Student: A tyrosine on one strand of the target lies where the starting nanobody's CDR1 and CDR3 meet. The target is a BrnT family toxin from a Candidatus Aminicenantes bacterium.

Target: MKKVRFEWNKRKDLANFRNHGVAFDEAKTVFYDENAIEFYDEDHSLKEVRFLMIGLSSKLRILLVSYTVMEGKDEDIIRIISCRKATKNEQKIYFERLI

Starting nanobody: QVQLVESGGGLVQAGGSLRLSCGASGTGSRFNVMGWYRQASGKQRELVASITRLGRAIYADSVKGRFTISRDNAKNTVYLQMNSLKPEDTAVYYCKATVETLRDAVDYWGQGTQVTVSS

Backbone model:
């Protein structure tokens, strides 16, 4: 499996924590949830293709994480753009897809 | 418009190997899931393998350990390496790609490529 590395803008991380109560260090842990669900972000894929992930974080809460991916030879780089707690409807999507 | 083009099918002896490829044109970077389905004559189309953009793969029980799905997101291409082929693997193999959003999902299908495994 290809290595994955995370990156993000520090100012956006601080603002995201202030606005949503979620740090990007927590958001990245969603990517290790084997039950996480990936979506295409049709609303924000204007200049670059963006994706959403719904998954369980290390703090045991369901997050929605917005990100882009840069594919490389040796690794993929996931750039986290924003994150927040999942809404009730989004949590329903997550739990309905569990095994 | 999105087009999926399969290649790599053909006739092979039992125990042999084939590698299927499926390239996507258009907005291929949007696909969150790509995969392979197959349909044997007179049977329903069934999932063979699927893979997410980040590399999480699911396999049908009948192919586990023999088939490997992989994906090159930069080329918008999905591959199926088929080893230890059996006559029961004979089918038309279809590429599927899905754009799934929080509101809906759109599936795209290829035309299919025939795989025939002789005993």
């Amino acid at each position: 499996m290809k290595k994955v590395r995370f990156e993000w803008n520090k100012r956006k991380d601080l603002a995201n924590f202030r606005n949503h109560g979620v740090a990007f260090d927590e958001a990245k842990t969603v990517f290790y949830d084997e039950n996480a669900i990936e979506f295409y972000d049709e609303d924000h894929s204007l200049k670059e293709v963006r994706f959403l992930m719904i998954g369980l974080s290390s703090k045991l809460r369901i997050l929605l994480v917005s990100y882009t991916v840069m594919e490389g030879k040796d690794e993929d780089i996931i750039r986290i753009i924003s994150c927040r707690k999942a809404t009730k409807n989004e949590q329903k999507i997550y739990f309905e897809r569990l095994i | 418009q999105v087009q999926l083009v399969e290649s790599g099918g053909g006739l092979v002896q039992a125990g042999g190997s084939l590698r299927l490829s499926c390239g996507a044109s258009g907005t291929g970077s949007r696909f969150n899931v790509m995969g392979w389905y197959r349909q044997a004559s007179g049977k329903q189309r069934e999932l063979v393998a699927s893979i997410t953009r980040l590399g999480r793969a699911i396999y049908a029980d009948s192919v586990k350990g023999r088939f490997t799905i992989s994906r090159d997101n930069a080329k918008n291409t999905v591959y199926l390496q088929m080893n230890s082929l059996k006559p029961e693997d004979t089918a038309v193999y279809y590429c599927k790609a899905t754009v799934e959003t929080l509101r809906d999902a759109v599936d795209y299908w290829g035309q299919g490529t025939q795989v025939t495994v002789s005993s």

How should I read the mutations?

Tutor: All are in the binder, and both chains are numbered sequentially. Structures and outcomes alike are computed, not measured. That tyrosine is the target's Tyr40, next to Glu38 and Phe39. Each round is compared with the best design so far.

Student: What does T101S do in CDR3?

Tutor: Predicted affinity is about unchanged, so threonine stays. It touches the target's Tyr40 and Glu42, while serine, a methyl group shorter, keeps only Glu42. That contact with the ring seems dispensable.

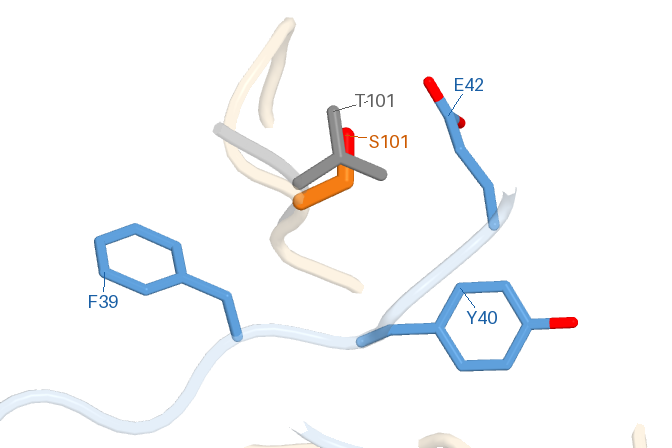
T101S near target Phe39, Tyr40 and Glu42, with the old side chain gray, the new one orange and target residues blue. Here and below, any dashes link polar atoms that lie close in one sampled model; the text goes by what most predictions agree on, which may be fewer bonds.

Student: And N32I, in CDR1?

Tutor: It is predicted to strengthen binding and is carried forward. Asparagine hydrogen-bonds to the backbone of target Glu38. Isoleucine gives that up to nestle against Glu38, Phe39, Tyr40 and Phe51. Covering this largely aromatic patch is probably worth more than the hydrogen bond.

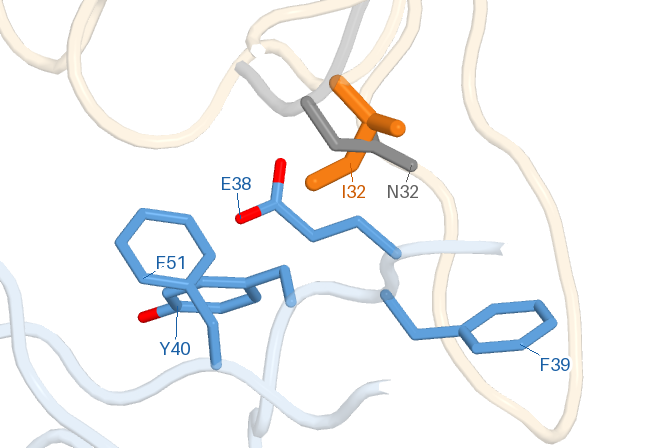
N32I with target Glu38, Phe39, Tyr40 and Phe51.

Student: What about R53H/L54R in CDR2?

Tutor: Computed binding goes down sharply. Histidine trades Arg53's salt bridges to target Glu38 and Glu71 for hydrogen bonds to Glu38 and Tyr67. The new Arg54 pairs with Glu38 and still touches the target's Met53, as leucine does. The new bonds apparently fail to compensate, but neither mutation can be blamed alone.

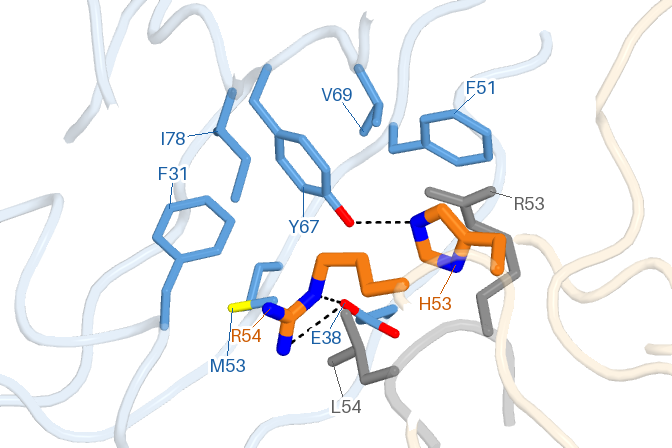
R53H/L54R near target Glu38, Phe51, Met53 and Tyr67.

Student: And R53W by itself?

Tutor: It is predicted to be harmless, though no gain, so arginine stays. Tryptophan loses both salt bridges but still leans on target Phe51, and the binder's Thr52 picks up a hydrogen bond to Glu38. Positive charge looks optional here.

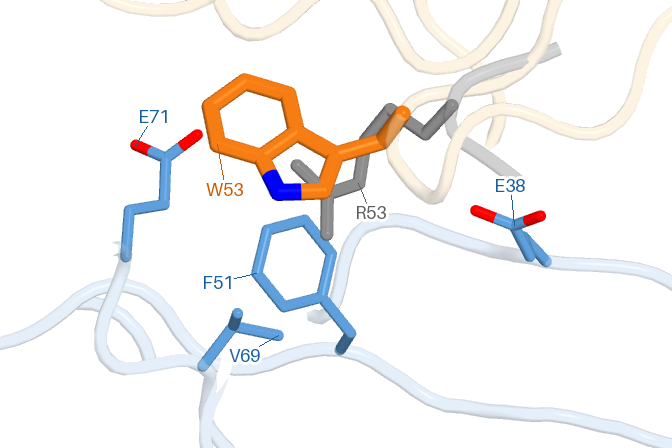
R53W with target Glu38, Phe51, Val69 and Glu71.

Student: How does I32P/L102K fare?

Tutor: It is expected to be a much weaker binder. No reliable bound arrangement emerges, so the new contacts are unknown. Proline replaces the isoleucine on the aromatic patch, and lysine puts a charge where CDR3's leucine meets target Phe39 and Leu52. Either could be responsible.

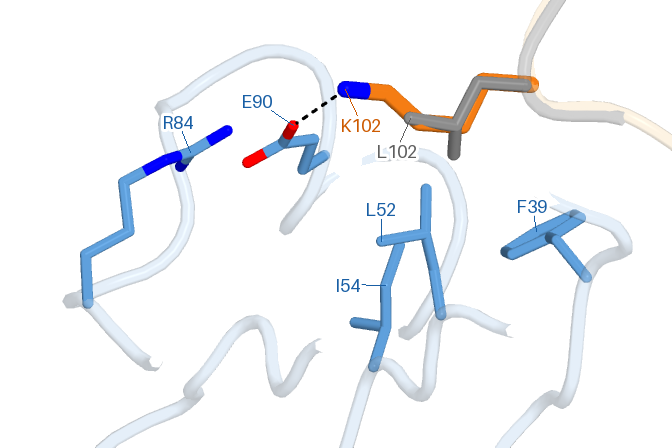
L102K near target Phe39, Leu52 and Ile54.

Student: What happens with A105E in CDR3?

Tutor: Predicted affinity decreases. Neither alanine nor glutamate makes lasting contact with the target, so the contacts don't explain it.

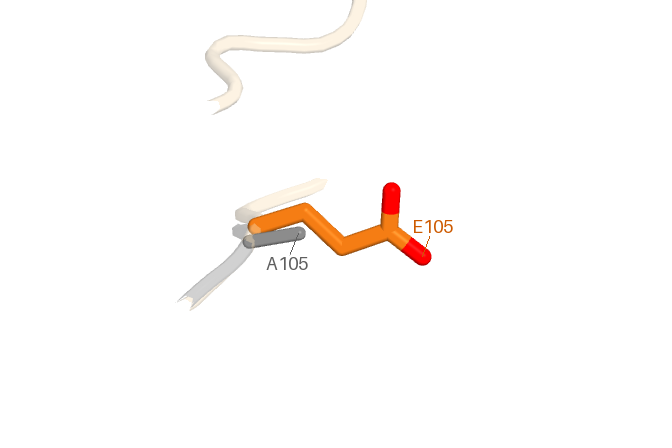
A105E, with no target residue close enough to draw.

Student: And E100L, in the same loop?

Tutor: Computed binding drops steeply. Glutamate rests against target Phe39, forms a backbone-to-backbone hydrogen bond with Tyr40 and makes a salt bridge to Arg97. With leucine the nanobody docks differently, placing that residue against Leu52, Leu64 and Glu90. The loss may reflect the whole rearrangement.

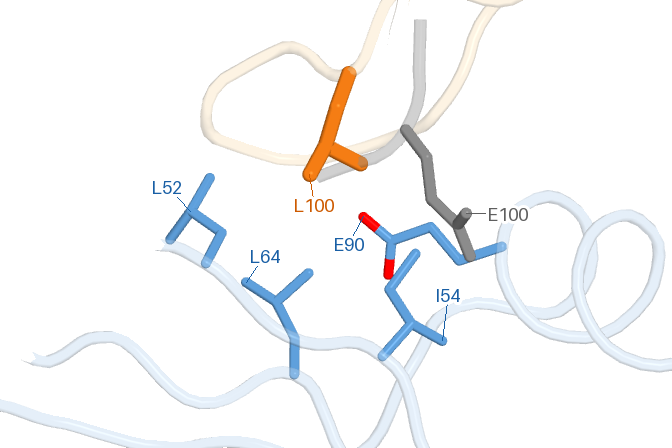
E100L near target Leu52, Leu64 and Glu90, with the old binder laid onto the new pose.

Student: What about L54V in CDR2?

Tutor: It is predicted to weaken binding greatly. Leucine touches target Met53, while the valine variant has no trustworthy placement. Valine is also hydrophobic, but shorter and branched nearer the backbone, so shape may matter.

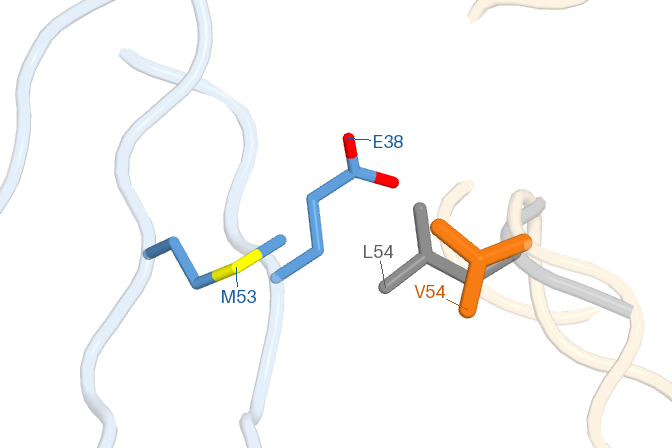
L54V near target Glu38 and Met53, with the variant laid onto the earlier design's pose.

Student: And L54N?

Tutor: This too is expected to be a far weaker binder. Asparagine is roughly leucine's size but polar, and it loses target Met53 without finding a steady partner. The position seems to need nonpolar character as well as shape.

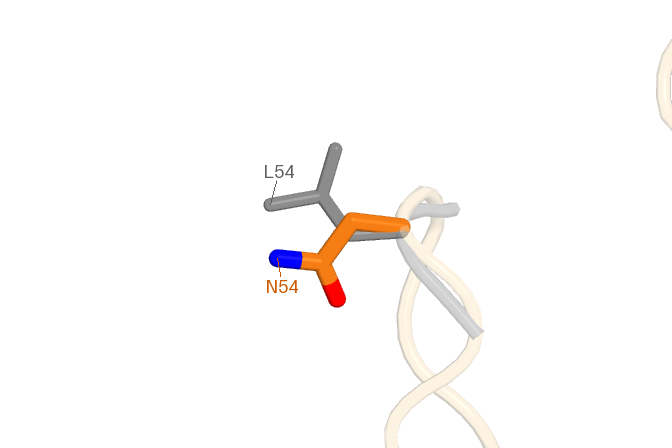
L54N, with the old binder laid onto the new pose and no target residue close enough to draw.

Student: What does I32N/I58V do?

Tutor: Computed binding goes down. Asparagine regains its bond to the backbone of target Glu38 and touches Phe39, but leaves Tyr40 and Phe51. Position 58 in CDR2 has no stable contact either way. Given the N32I round, the reversal is the likelier cause.

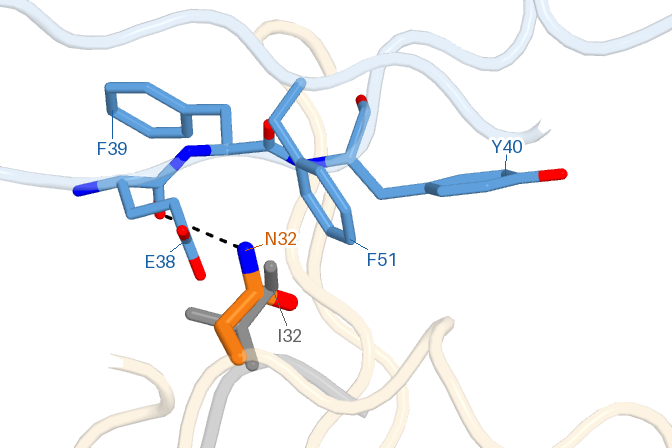
I32N with target Glu38, Phe39, Tyr40 and Phe51.

Student: How about S29F/R30P in CDR1?

Tutor: Predicted affinity increases, and this becomes the best design so far. Ser29 only grazes target Val49 and Phe51, whereas phenylalanine lies against Tyr40. Proline keeps Arg30's contact with Tyr40 and adds Val49 and Phe51. In CDR2, Thr52 now hydrogen-bonds to target Glu38 as Arg53 lets go of that side chain. More nonpolar coverage and perhaps a stiffer loop could explain the gain, but the credit belongs to the pair.

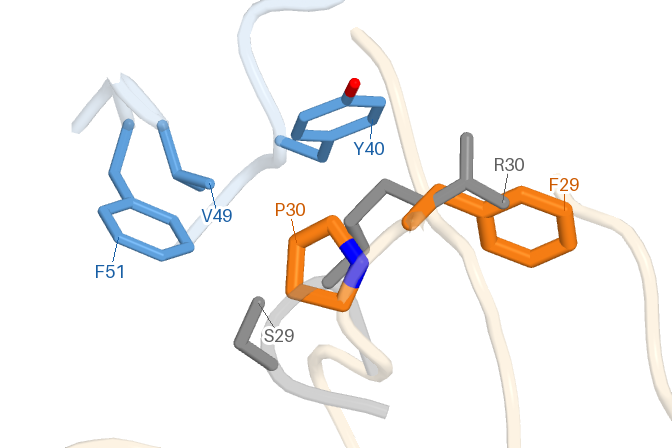
S29F/R30P with target Tyr40, Val49 and Phe51.

Student: And I32P on that design?

Tutor: It is predicted to be very harmful. Proline gives up isoleucine's hold on the aromatic patch and merely brushes target Glu38. The binder's Pro30 also loses Tyr40, Val49 and Phe51, suggesting that the loop is displaced.

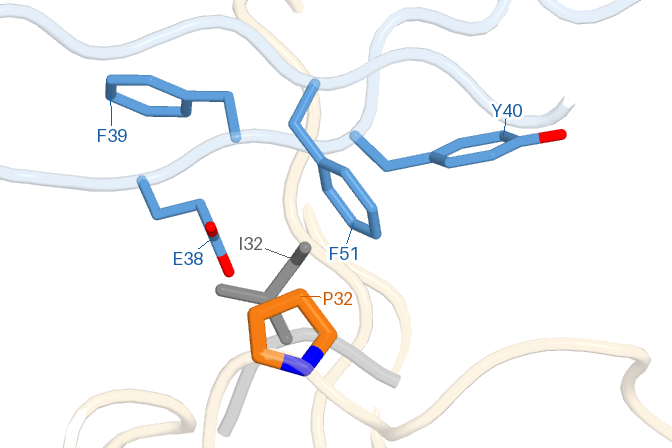
I32P with target Glu38, Phe39, Tyr40 and Phe51.

Student: What does L102W do in CDR3?

Tutor: Computed binding falls a long way. Tryptophan keeps leucine's contacts with target Phe39, Leu52 and Leu64 and reaches Glu90 and Ile93 on a helix. However, the binder's Thr52 and Leu54 lose their hydrogen bonds to Glu38. The bulky ring may shift the nanobody at CDR2's expense.

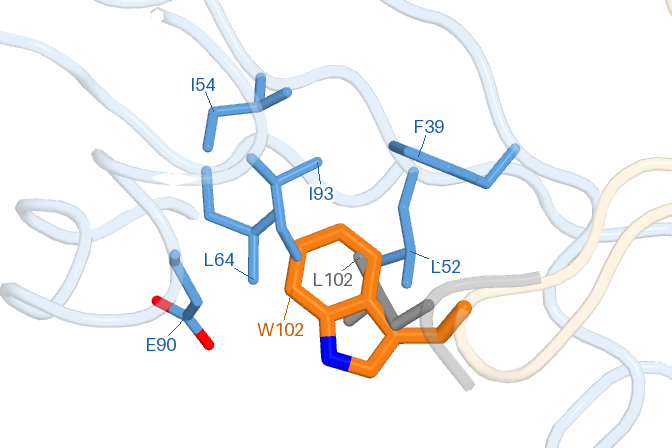
L102W with target Phe39, Leu52, Leu64, Glu90 and Ile93.

Student: And R53S/L102F?

Tutor: Predicted affinity decreases greatly. Serine hydrogen-bonds to target Glu38 but lacks arginine's contacts with Phe51 and Glu71. Phenylalanine adds target Ile54 to leucine's partners, while the binder's Leu54 loses Tyr67 and its backbone bond to Glu38. This resembles the L102W round, although the two mutations cannot be separated.

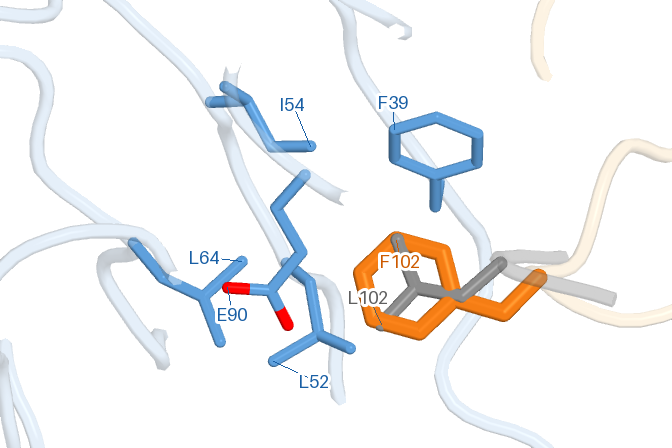
L102F with target Phe39, Leu52, Ile54 and Leu64.

Student: What about I32K?

Tutor: It is expected to be a much weaker binder. Lysine leaves the aromatic patch and ends up near the target's positively charged Arg97. Lost packing and repulsion probably both contribute.

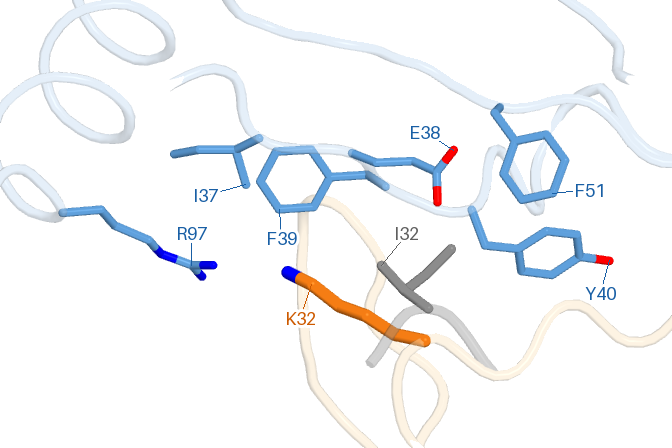
I32K near target Glu38, Phe39, Tyr40, Phe51 and Arg97.

Student: And I32L?

Tutor: It is predicted to weaken binding, though less severely. Leucine touches the same target residues as isoleucine, yet the binder's Thr52 and Leu54 lose their hydrogen bonds to Glu38. Isoleucine's branching may seat CDR1 in a way that also suits CDR2.

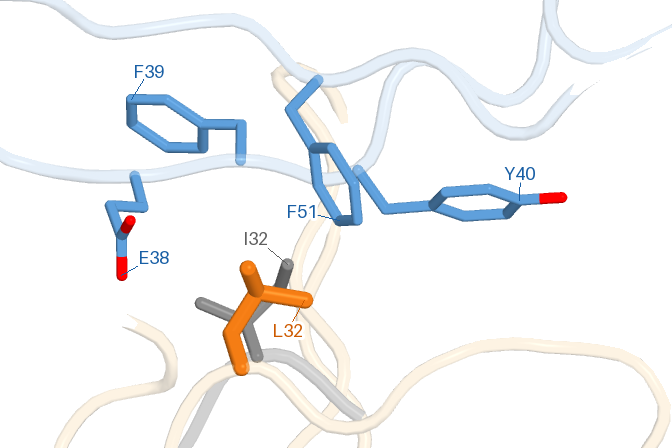
I32L with target Glu38, Phe39, Tyr40 and Phe51.

Student: How does R53N fare?

Tutor: Computed binding hardly moves, so arginine is kept. Asparagine loses the salt bridge to target Glu71 but preserves the backbone hydrogen bond to Glu38 and the contact with Phe51. As with tryptophan, the charge appears expendable.

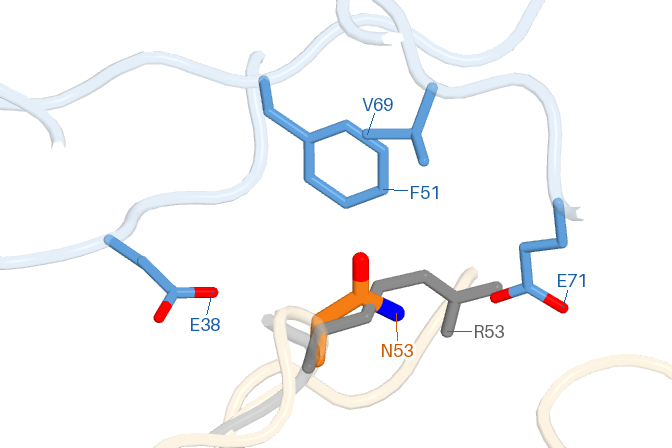
R53N with target Glu38, Phe51, Val69 and Glu71.

Student: And L54Y?

Tutor: It is predicted to be harmful. Leucine now sits among target Phe31, Glu38, Tyr67 and Ile78, with its backbone bonded to Glu38. Tyrosine instead reaches Val4 and hydrogen-bonds to Asp76, and the binder's Thr52 and Asn73 lose their bonds to Glu38 and Glu71. The ring is probably too large for leucine's niche.

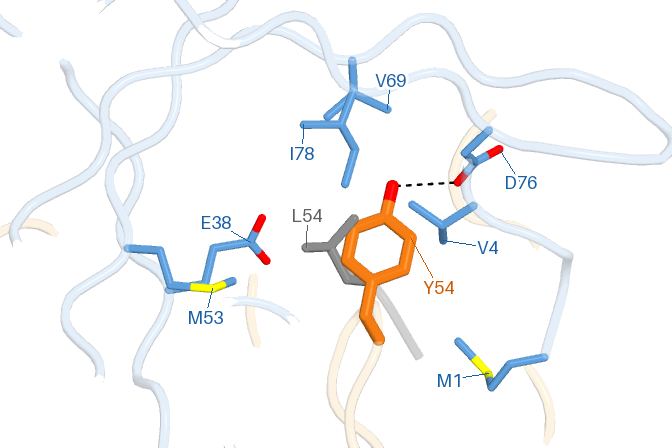
L54Y near target Val4, Glu38, Asp76 and Ile78.

Student: What does E100L do on this background?

Tutor: Here it is predicted to strengthen binding, and it is kept. Leucine gives up the salt bridge to target Arg97 but retains the Phe39 contact and the backbone bond to Tyr40. A nonpolar side chain may suit Phe39 better. This time the nanobody stays in place, perhaps because S29F/R30P anchors it, since that pair is all that distinguishes the two backgrounds.

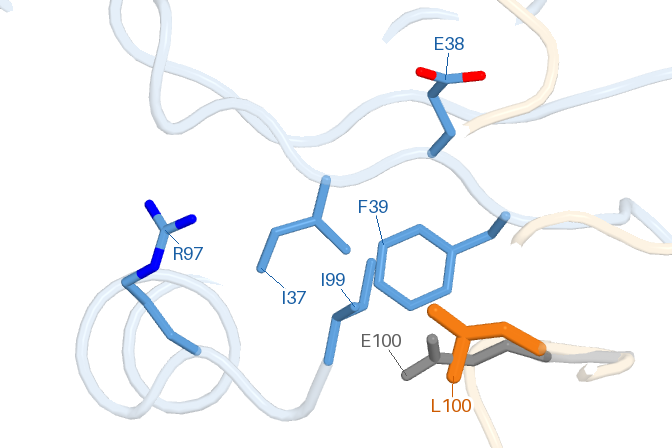
E100L with target Ile37, Glu38, Phe39 and Arg97.

Student: Which design is best overall?

Tutor: The one carrying S29F/R30P/N32I/E100L. Its modelled interface is confident, and it is expected to be a far stronger binder than the starting nanobody.

Final design: QVQLVESGGGLVQAGGSLRLSCGASGTGFPFIVMGWYRQASGKQRELVASITRLGRAIYADSVKGRFTISRDNAKNTVYLQMNSLKPEDTAVYYCKATVLTLRDAVDYWGQGTQVTVSS

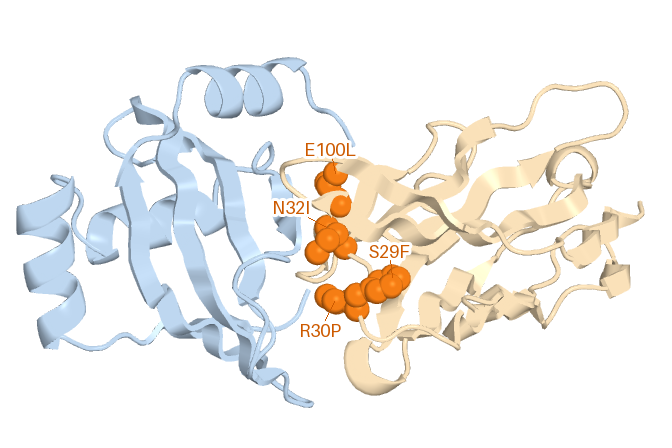
The final complex, with the target pale blue, the binder pale orange and side chains that differ from the start as orange spheres.

Student: So what does this target want from a binder?

Tutor: The predictions favor nonpolar side chains of the proper shape around the target's Phe39, Tyr40, Val49 and Phe51. In CDR1, that means Ile32 and the Phe29/Pro30 pair. In CDR3, they favor Leu102 against target Phe39 and Leu52, and position 100 bonded to Tyr40's backbone, with leucine preferred there only once that CDR1 pair is present.

In CDR2, they favor Leu54 in its largely hydrophobic niche, and hydrogen bonds to target Glu38 from Thr52 and the loop's backbone. Position 53 accepts arginine, tryptophan or asparagine, all touching Phe51, and position 101 tolerates serine. Binder Arg103 pairs with target Glu42 and Asp43, though its contribution is untested.

The predictions disfavor proline, lysine, asparagine and even leucine at 32, smaller, polar or bulkier residues at 54, tryptophan at 102 and glutamate at 105. They also warn against extra contacts that come at the cost of CDR2's hold on target Glu38.